The starting design was a nanobody (VHH) modelled against a bacterial HPt domain-containing protein, lying across several of its helices and a loop near its N terminus. Every structure and outcome here was computed, and none came from an assay.

Starting nanobody: QLQLVESGGGLVQAGGSMRLSCAASRNVAGGLMGWHRQAPGKQRELVAKIYRDTPSYADSVKGRFTISRDNTKNTVYLQMNSLKVEDTAVYYCAALDLKDLEHYWGQGTQVTVSS

Target: MNLPDPNAFSLDINDPADAELIEYFLAELPDRIDSIEAAFSNDDYDALSRVAHQLKGAAPGFGFPTIGTEAGKLEQHIRSISDPAEGIDGLRSQVESLISLCSSYIKPV

Folding the sequences together gives this model.
């Protein structure tokens, strides 16, 4: 299959069993933020694109469509880097925006 | 990466029972696995899912189908009882690994319920 995999598991926050899954997703966000930061710092655009693709595909199903949208914009921008007409302006700001958005869901307590 | 292998499909008479198995090639991080089906001319639909040991079912199969897992074998099962002709479909095992956030699908196994 050459198409992107559909979200196999649509979750409902109002279902207590699904709420536990959503909490697991949130608990993993700090590691994903670290991966984004490391990939960007090392100019590892393959790794950065991979994490962005994963978040784009999964985050909406966990109830975080805005993370999915921001990750999708980042993935699309990275794919356009080989086109000099589009340049790389704004990549840093998109990375920072995605990190800020993900961080907003991480509880300090 | 992660491979899912279904087995157990085939032909069964209406009112009968059948058990599907799905073996994962490694542990699925977070333990989210399930079964979808696609009947001829219809969209693929989620039939059952299990998160760790907590199952969930589509309304059309509640009380007839049971999903379970054997953690020692990385395997999930779908026990299908009181089968109906409308249960005829290709059944696909699915997993979502919560570490890599990738969706994984098996090749599918045909279940045919004859009247």
């Amino acid at each position: 299959m050459n198409l992107p995999d559909p979200n196999a598991f649509s979750l409902d926050i109002n279902d207590p069993a699904d709420a536990e899954l959503i909490e697991y997703f949130l608990a993993e966000l700090p590691d994903r933020i670290d991966s984004i930061e490391a990939a960007f710092s090392n100019d590892d655009y393959d790794a950065l694109s991979r994490v962005a693709h994963q978040l784009k595909g999964a985050a909406p199903g966990f109830g975080f469509p805005t993370i999915g949208t921001e990750a999708g914009k980042l993935e699309q921008h990275i794919r356009s880097i080989s086109d000099p007409a589009e340049g790389i302006d704004g990549l840093r700001s998109q990375v920072e925006s995605l990190i800020s958005l993900c961080s907003s869901y991480i509880k300090p307590v | 990466q992660l491979q899912l292998v279904e087995s157990g499909g085939g032909l069964v008479q209406a009112g009968g029972s059948m058990r599907l198995s799905c073996a994962a090639s490694r542990n699925v991080a977070g333990g989210l696995m399930g079964w979808h089906r696609q009947a001829p001319g219809k969209q693929r639909e989620l039939v059952a899912k299990i998160y760790r040991d907590t199952p969930s079912y589509a309304d059309s199969v509640k009380g007839r189908f049971t999903i379970s897992r054997d953690n020692t074998k990385n395997t999930v099962y779908l026990q299908m009882n009181s089968l109906k002709v409308e249960d005829t479909a290709v059944y696909y095992c699915a997993a979502l690994d919560l570490k890599d956030l990738e969706h994984y699908w098996g090749q599918g196994t045909q279940v045919t319920v004859s009247s």

Residues are numbered sequentially along each chain, not by an antibody scheme. The binder's Leu32, Leu46, Ala94 and Leu96 gathered around target Phe9, while framework His36 hydrogen-bonded to the backbone of target Ala8. In CDR2, Lys49 and Arg52 formed salt bridges with target Asp18 and Glu20, respectively. In CDR3, Leu98 rested against target Tyr24 and Phe62, and Leu101 against target Phe25, Arg32, Gln54 and Ala58. This design was the first parent sequence, the running best on which edits were made.

Step 1, p.Lys49Glu + p.Arg52Trp, scored far below the parent sequence. The edits removed both positive partners of target Asp18 and Glu20 and put an acid near Asp18. No reliable binding pose emerged, so charge mismatch was a likely cause that contacts could not confirm.

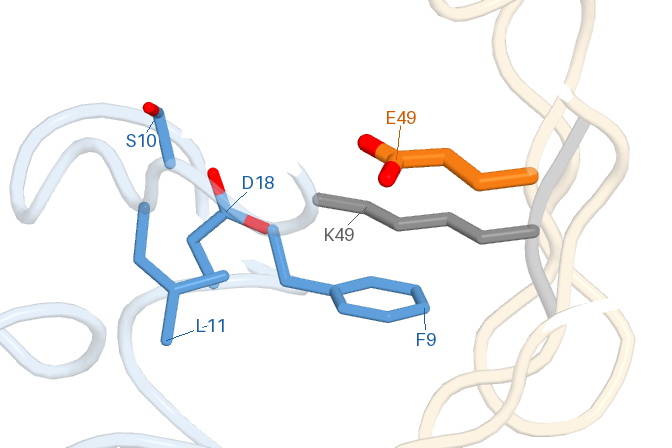
The edit p.Lys49Glu near target Phe9 and Asp18, with the old side chain gray, the new one orange and target residues blue. These views use one predicted model apiece and draw its polar contacts as dashes; the text goes by what most predictions agree on, which may be fewer bonds.

Step 2, p.Tyr51Leu + p.Lys99Tyr, was predicted to destabilize the complex. Binder Tyr51 had lain against target Glu20 and Leu21, and the backbone of Lys99 had hydrogen-bonded to target Arg32. Leucine may have covered the helix less well than a ring, but the variant's placement was uncertain.

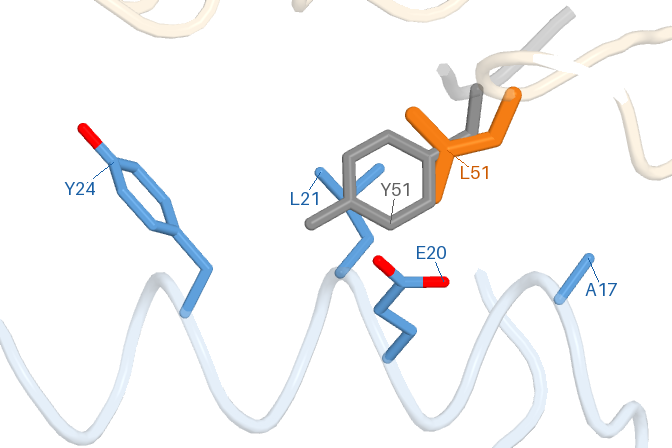
The edit p.Tyr51Leu beside target Glu20, Leu21 and Tyr24.

In step 3, p.Leu32Gly + p.Gly34His + p.Leu98Lys + p.Glu102Val scored far below the parent sequence. Binder Gly34 and Glu102 had only grazed the target, whereas the two leucines had covered target Phe9, Leu21, Tyr24 and Phe62. Losing that nonpolar surface plausibly explained why no dependable pose remained.

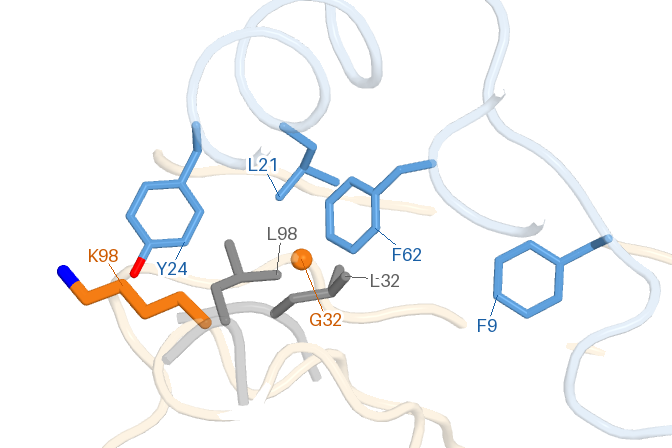
The edits p.Leu98Lys + p.Leu32Gly among target Phe9, Leu21, Tyr24 and Phe62.

Step 4 made p.Leu32Gly + p.Tyr51Phe and scored below the parent sequence. Phenylalanine preserved the ring at binder position 51, but glycine left no side chain to meet target Phe9 and Leu21. That seemed the likelier cost, although the pose was too uncertain to tell.

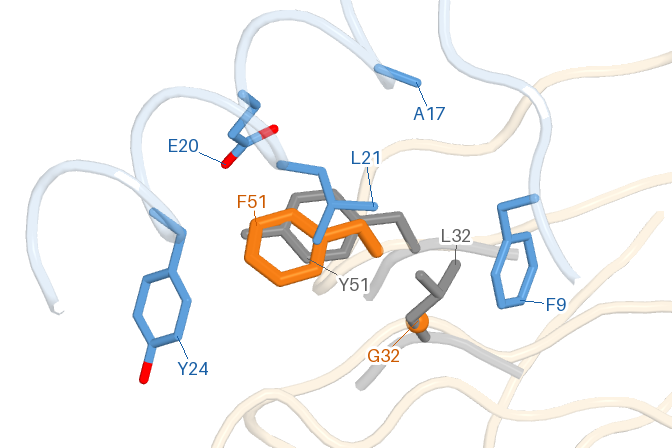
The edits p.Tyr51Phe + p.Leu32Gly with target Phe9, Glu20 and Leu21.

Step 5, p.Lys49Ile + p.Lys99Arg, was predicted to destabilize the complex greatly. Arginine kept the charge at binder position 99, while isoleucine could not replace the salt bridge from Lys49 to target Asp18. The variant could not be placed reliably, perhaps for that reason.

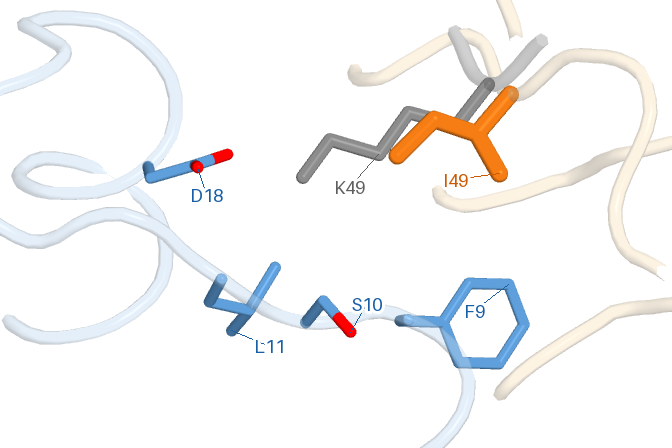
The edit p.Lys49Ile near target Phe9, Leu11 and Asp18.

At step 6, p.Leu32Arg + p.Gly34Ile + p.Lys49Ser + p.Arg52Ile scored far below the parent sequence. Both salt-bridging side chains of CDR2 were gone, and a charge replaced the leucine beside target Phe9 and Leu21. Any of these changes could have contributed, and there was no trustworthy pose to inspect.

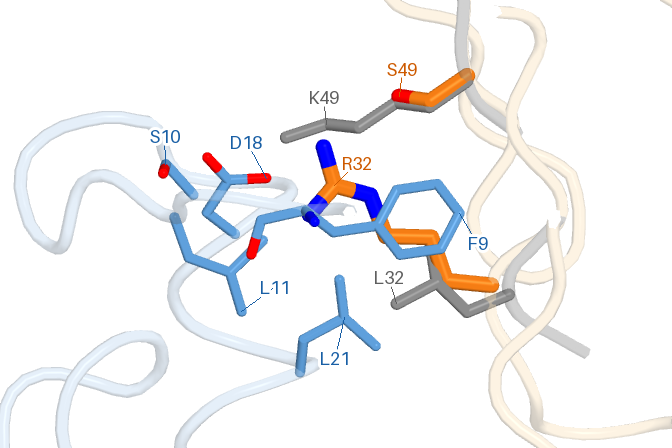
The edits p.Lys49Ser + p.Leu32Arg, overlaid on the parent's pose, near target Phe9, Asp18 and Leu21.

Step 7, p.Leu32Pro + p.Tyr51Lys, scored below the parent sequence. Both original residues had touched target Leu21. Proline restricts the backbone and lysine lacks a flat ring, so either might have disturbed that patch, though the new arrangement was unresolved.

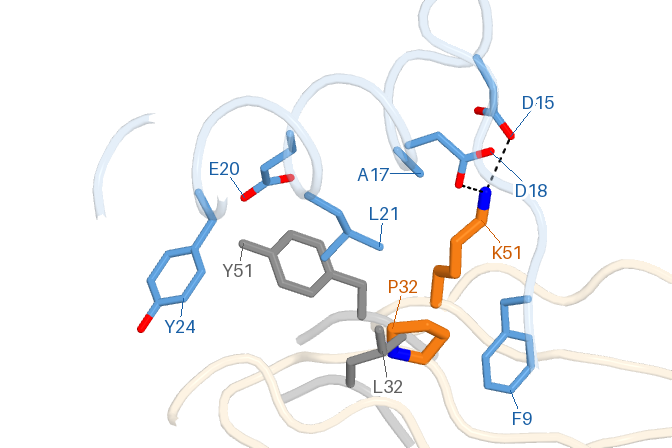
The edits p.Tyr51Lys + p.Leu32Pro with target Phe9, Glu20 and Leu21.

Step 8, p.Tyr51Phe + p.Ala94Trp, was predicted to stabilize the complex, and both edits entered the parent sequence. Binder Phe51 kept target Glu20 and Leu21 and also reached Tyr24, as did binder Arg52. Trp94 offered target Phe9 a broad ring in place of a methyl group. Around Phe9, binder Leu46 and Lys49 lost contact, and His103 shifted onto it from target Ala8. Fuller packing at either edited site could have explained the gain.

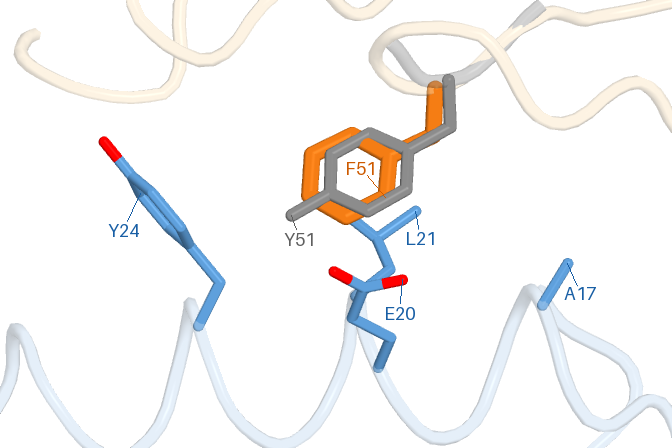
The edit p.Tyr51Phe beside target Glu20, Leu21 and Tyr24.

In step 9, p.Ala29Val + p.Phe51Tyr + p.Trp94Ala + p.Lys99Arg scored below the parent sequence. Binder positions 51 and 52 lost target Tyr24, which Val29 only brushed, while Arg99 kept the backbone bond to target Arg32. Ala94 still touched target Phe9, but with far less side chain. The two reversions were the likeliest causes.

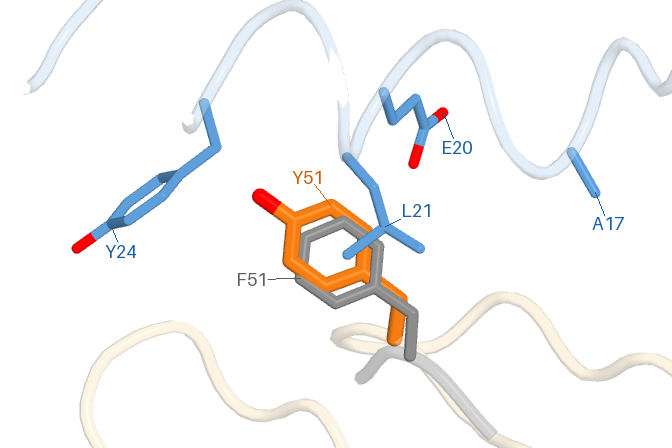
The edit p.Phe51Tyr beside target Glu20, Leu21 and Tyr24.

Step 10, p.Val28Ile + p.Phe51Tyr, scored about level with the parent sequence, which was retained. Binder position 28 made no lasting contact either way. Positions 51 and 52 again lost target Tyr24, and His103 gained a hydrogen bond to the backbone of target Gly57. Either ring thus seemed acceptable at 51, suggesting that Trp94 had mattered more in the preceding two steps.

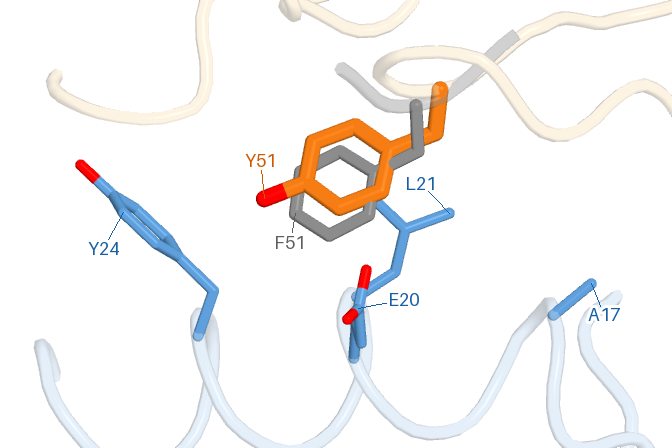
The edit p.Phe51Tyr with target Ala17, Glu20, Leu21 and Tyr24.

Step 11, p.Leu96His + p.His103Asp, scored above the parent sequence and replaced it. Binder His96 met target Phe9 and Phe62 as leucine had, while Asp103 only skimmed target Ala8 and Phe9. Binder Arg52 moved its packing from target Tyr24 to Glu20. A small ring may have suited the two phenylalanines, but the contacts did not clearly explain the gain.

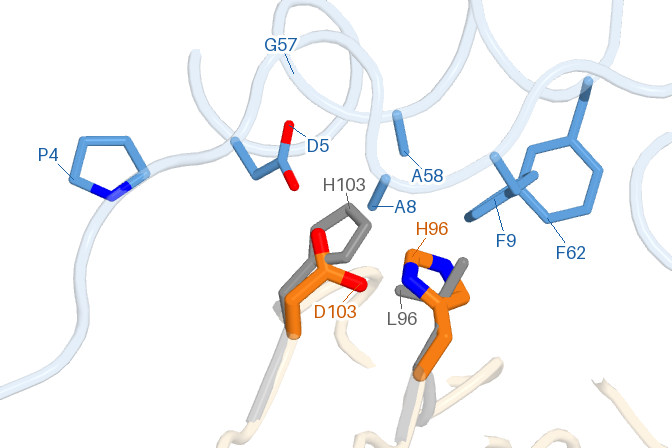
The edits p.Leu96His + p.His103Asp near target Ala8, Phe9 and Phe62.

Step 12, p.Phe51Met + p.Glu102Asn, was predicted to destabilize the complex sharply. Binder Met51 kept the ring's partners and added target Ala17, and Thr54 gained a hydrogen bond to target Glu20. However, binder Asn102 made no steady contact, His36 lost its bond to target Ala8, and His96 left target Phe62. Those distant losses may have outweighed the gains in CDR2.

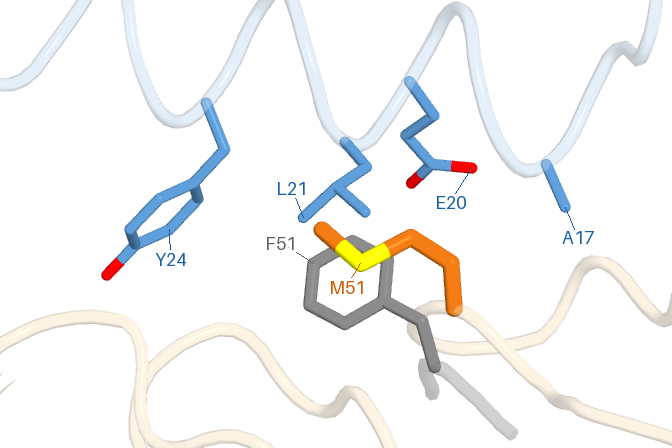
The edit p.Phe51Met beside target Ala17, Glu20, Leu21 and Tyr24.

At step 13, p.Phe51Arg + p.Leu98Ile scored far below the parent sequence. Both original residues had leaned on target Leu21 and Tyr24, with Leu98 also reaching target Phe62. Arginine's charge or isoleucine's branching near the backbone might have fitted poorly there, but no reliable pose distinguished the two.

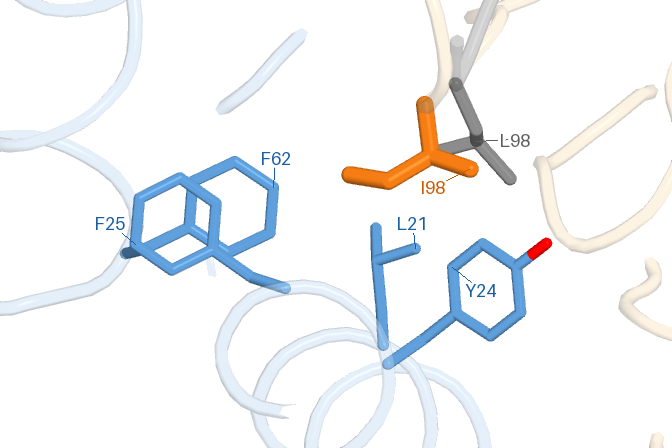
The edit p.Leu98Ile among target Leu21, Tyr24, Phe25 and Phe62.

Step 14, p.Leu32Asn + p.Lys49Asn, scored far below the parent sequence. Short, neutral and polar, asparagine probably reproduced neither leucine's nonpolar contact with target Leu21 nor lysine's attraction to target Asp18. The binder's placement became uncertain.

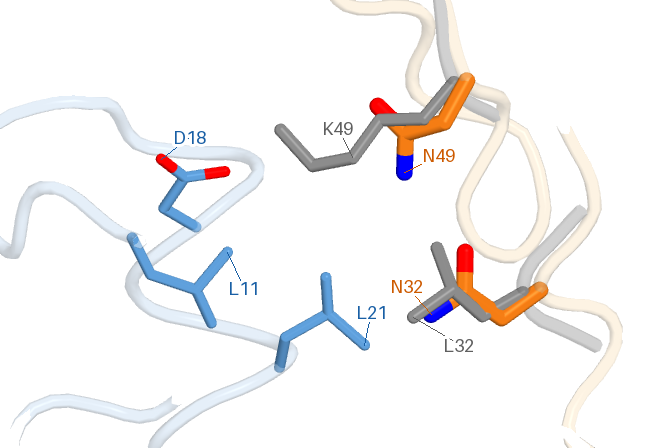
The edits p.Lys49Asn + p.Leu32Asn, overlaid on the parent's pose, near target Leu11, Asp18 and Leu21.

Step 15, p.Gly31Asp + p.Phe51Tyr + p.Arg52Lys + p.Asp53Thr, was predicted to stabilize the complex, and all four edits were carried forward. Binder Lys52 preserved the salt bridge to target Glu20, Tyr51 gave up target Tyr24, and positions 31 and 53 still made no steady contact. The contacts left the gain unexplained, although removing an acid from CDR2, which faced an acidic helix, might have helped.

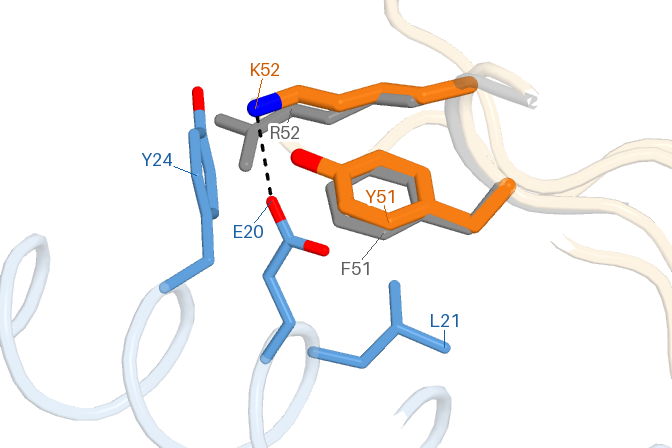
The edits p.Phe51Tyr + p.Arg52Lys beside target Glu20, Leu21 and Tyr24.

In step 16, p.His96Tyr + p.Lys99Tyr scored far below the parent sequence. Binder Lys99 had by now formed a salt bridge with target Glu28. Tyr99 merely lay against that residue, though the backbone bond to target Arg32 survived. Tyr96 still touched target Phe9 and Phe62. The lost charge pair or the larger ring at 96 could have been responsible.

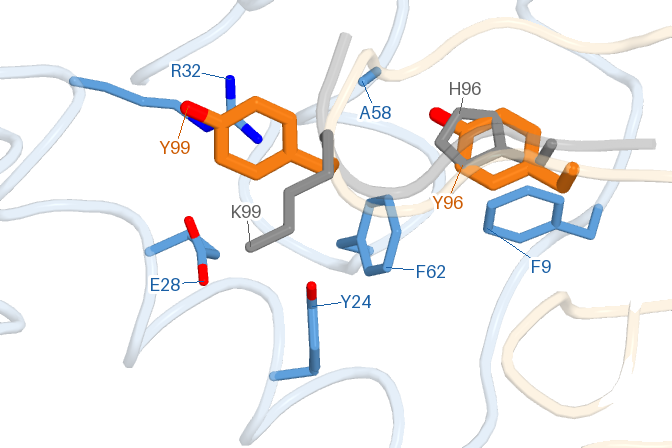
The edits p.His96Tyr + p.Lys99Tyr with target Phe9, Glu28, Arg32 and Phe62.

Step 17, p.Trp94Ala + p.His96Leu, was predicted to destabilize the complex greatly. Binder Trp94 had spanned target Ala8 and Phe9, but alanine reached only Phe9, while Leu96 kept histidine's partners. New contacts from binder Lys49 and Asp103 to that loop evidently did not compensate. The result supported the Trp94 and His96 pair without separating their contributions.

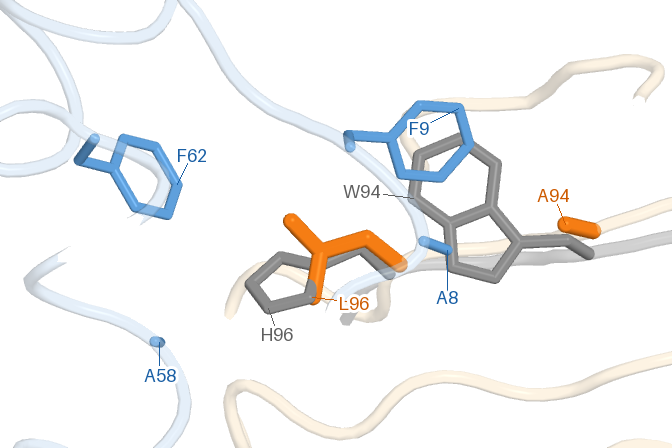
The edits p.His96Leu + p.Trp94Ala near target Ala8, Phe9 and Phe62.

Step 18, p.Lys49Asn + p.His96Leu + p.Leu98Lys + p.Leu101Ile, scored far below the parent sequence. It removed the partner of target Asp18 and the ring beside target Phe9 and Phe62. It also put a charge by target Leu21 and Tyr24 and reshaped the side chain against target Phe25, Leu55 and Ala58. With no dependable pose, the causes could not be separated.

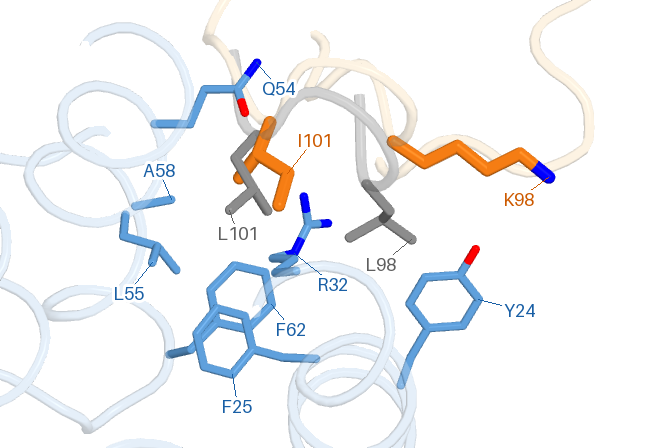
The edits p.Leu101Ile + p.Leu98Lys, overlaid on the parent's pose, among target Tyr24, Phe25, Leu55 and Phe62.

Step 19, p.Leu32Lys + p.Asp103Tyr, was predicted to destabilize the complex severely. Lysine brought a charge to the contact with target Leu21, and tyrosine added bulk where aspartate had only grazed target Ala8 and Phe9. The pose was unresolved, but the result fitted the earlier losses whenever binder Leu32 was replaced.

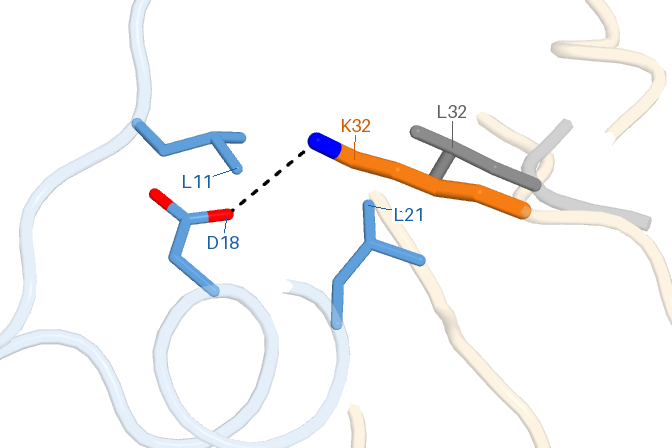
The edit p.Leu32Lys near target Leu11, Asp18 and Leu21.

The best design came from step 15, building on steps 8 and 11, with position 51 returned to tyrosine. It scored far above the starting design, and its interface was predicted with confidence.

Final sequence: QLQLVESGGGLVQAGGSMRLSCAASRNVAGDLMGWHRQAPGKQRELVAKIYKTTPSYADSVKGRFTISRDNTKNTVYLQMNSLKVEDTAVYYCWAHDLKDLEDYWGQGTQVTVSS

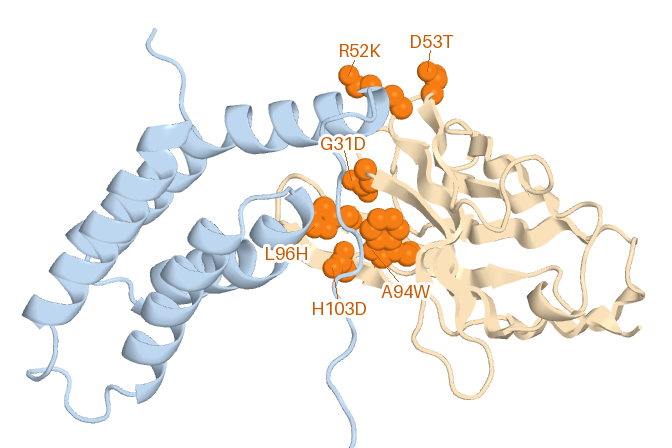
The final complex, with the target pale blue, the binder pale orange and side chains that differ from the start as orange spheres.

For this target, the predictions favored a nonpolar core flanked by positive charges. The core used binder Leu32 against target Leu21, Leu98 against target Leu21, Tyr24 and Phe62, and Leu101 against target Phe25, Leu55 and Ala58. Trp94 and His96 were favored together around target Phe9, and either tyrosine or phenylalanine served at binder position 51. At the edges, binder Lys49 paired with target Asp18, lysine or arginine at 52 with target Glu20, and Lys99 with target Glu28. Hydrogen bonds ran from binder His36 to target Ala8, and from the CDR3 backbone to target Arg32 and Gln54.

The predictions disfavored variants that removed those positive charges, put glycine or polar or charged residues in place of the core leucines, dropped the ring at 51, or shrank Trp94 to alanine. Because every step combined edits, these preferences were better supported as a pattern than at any single position.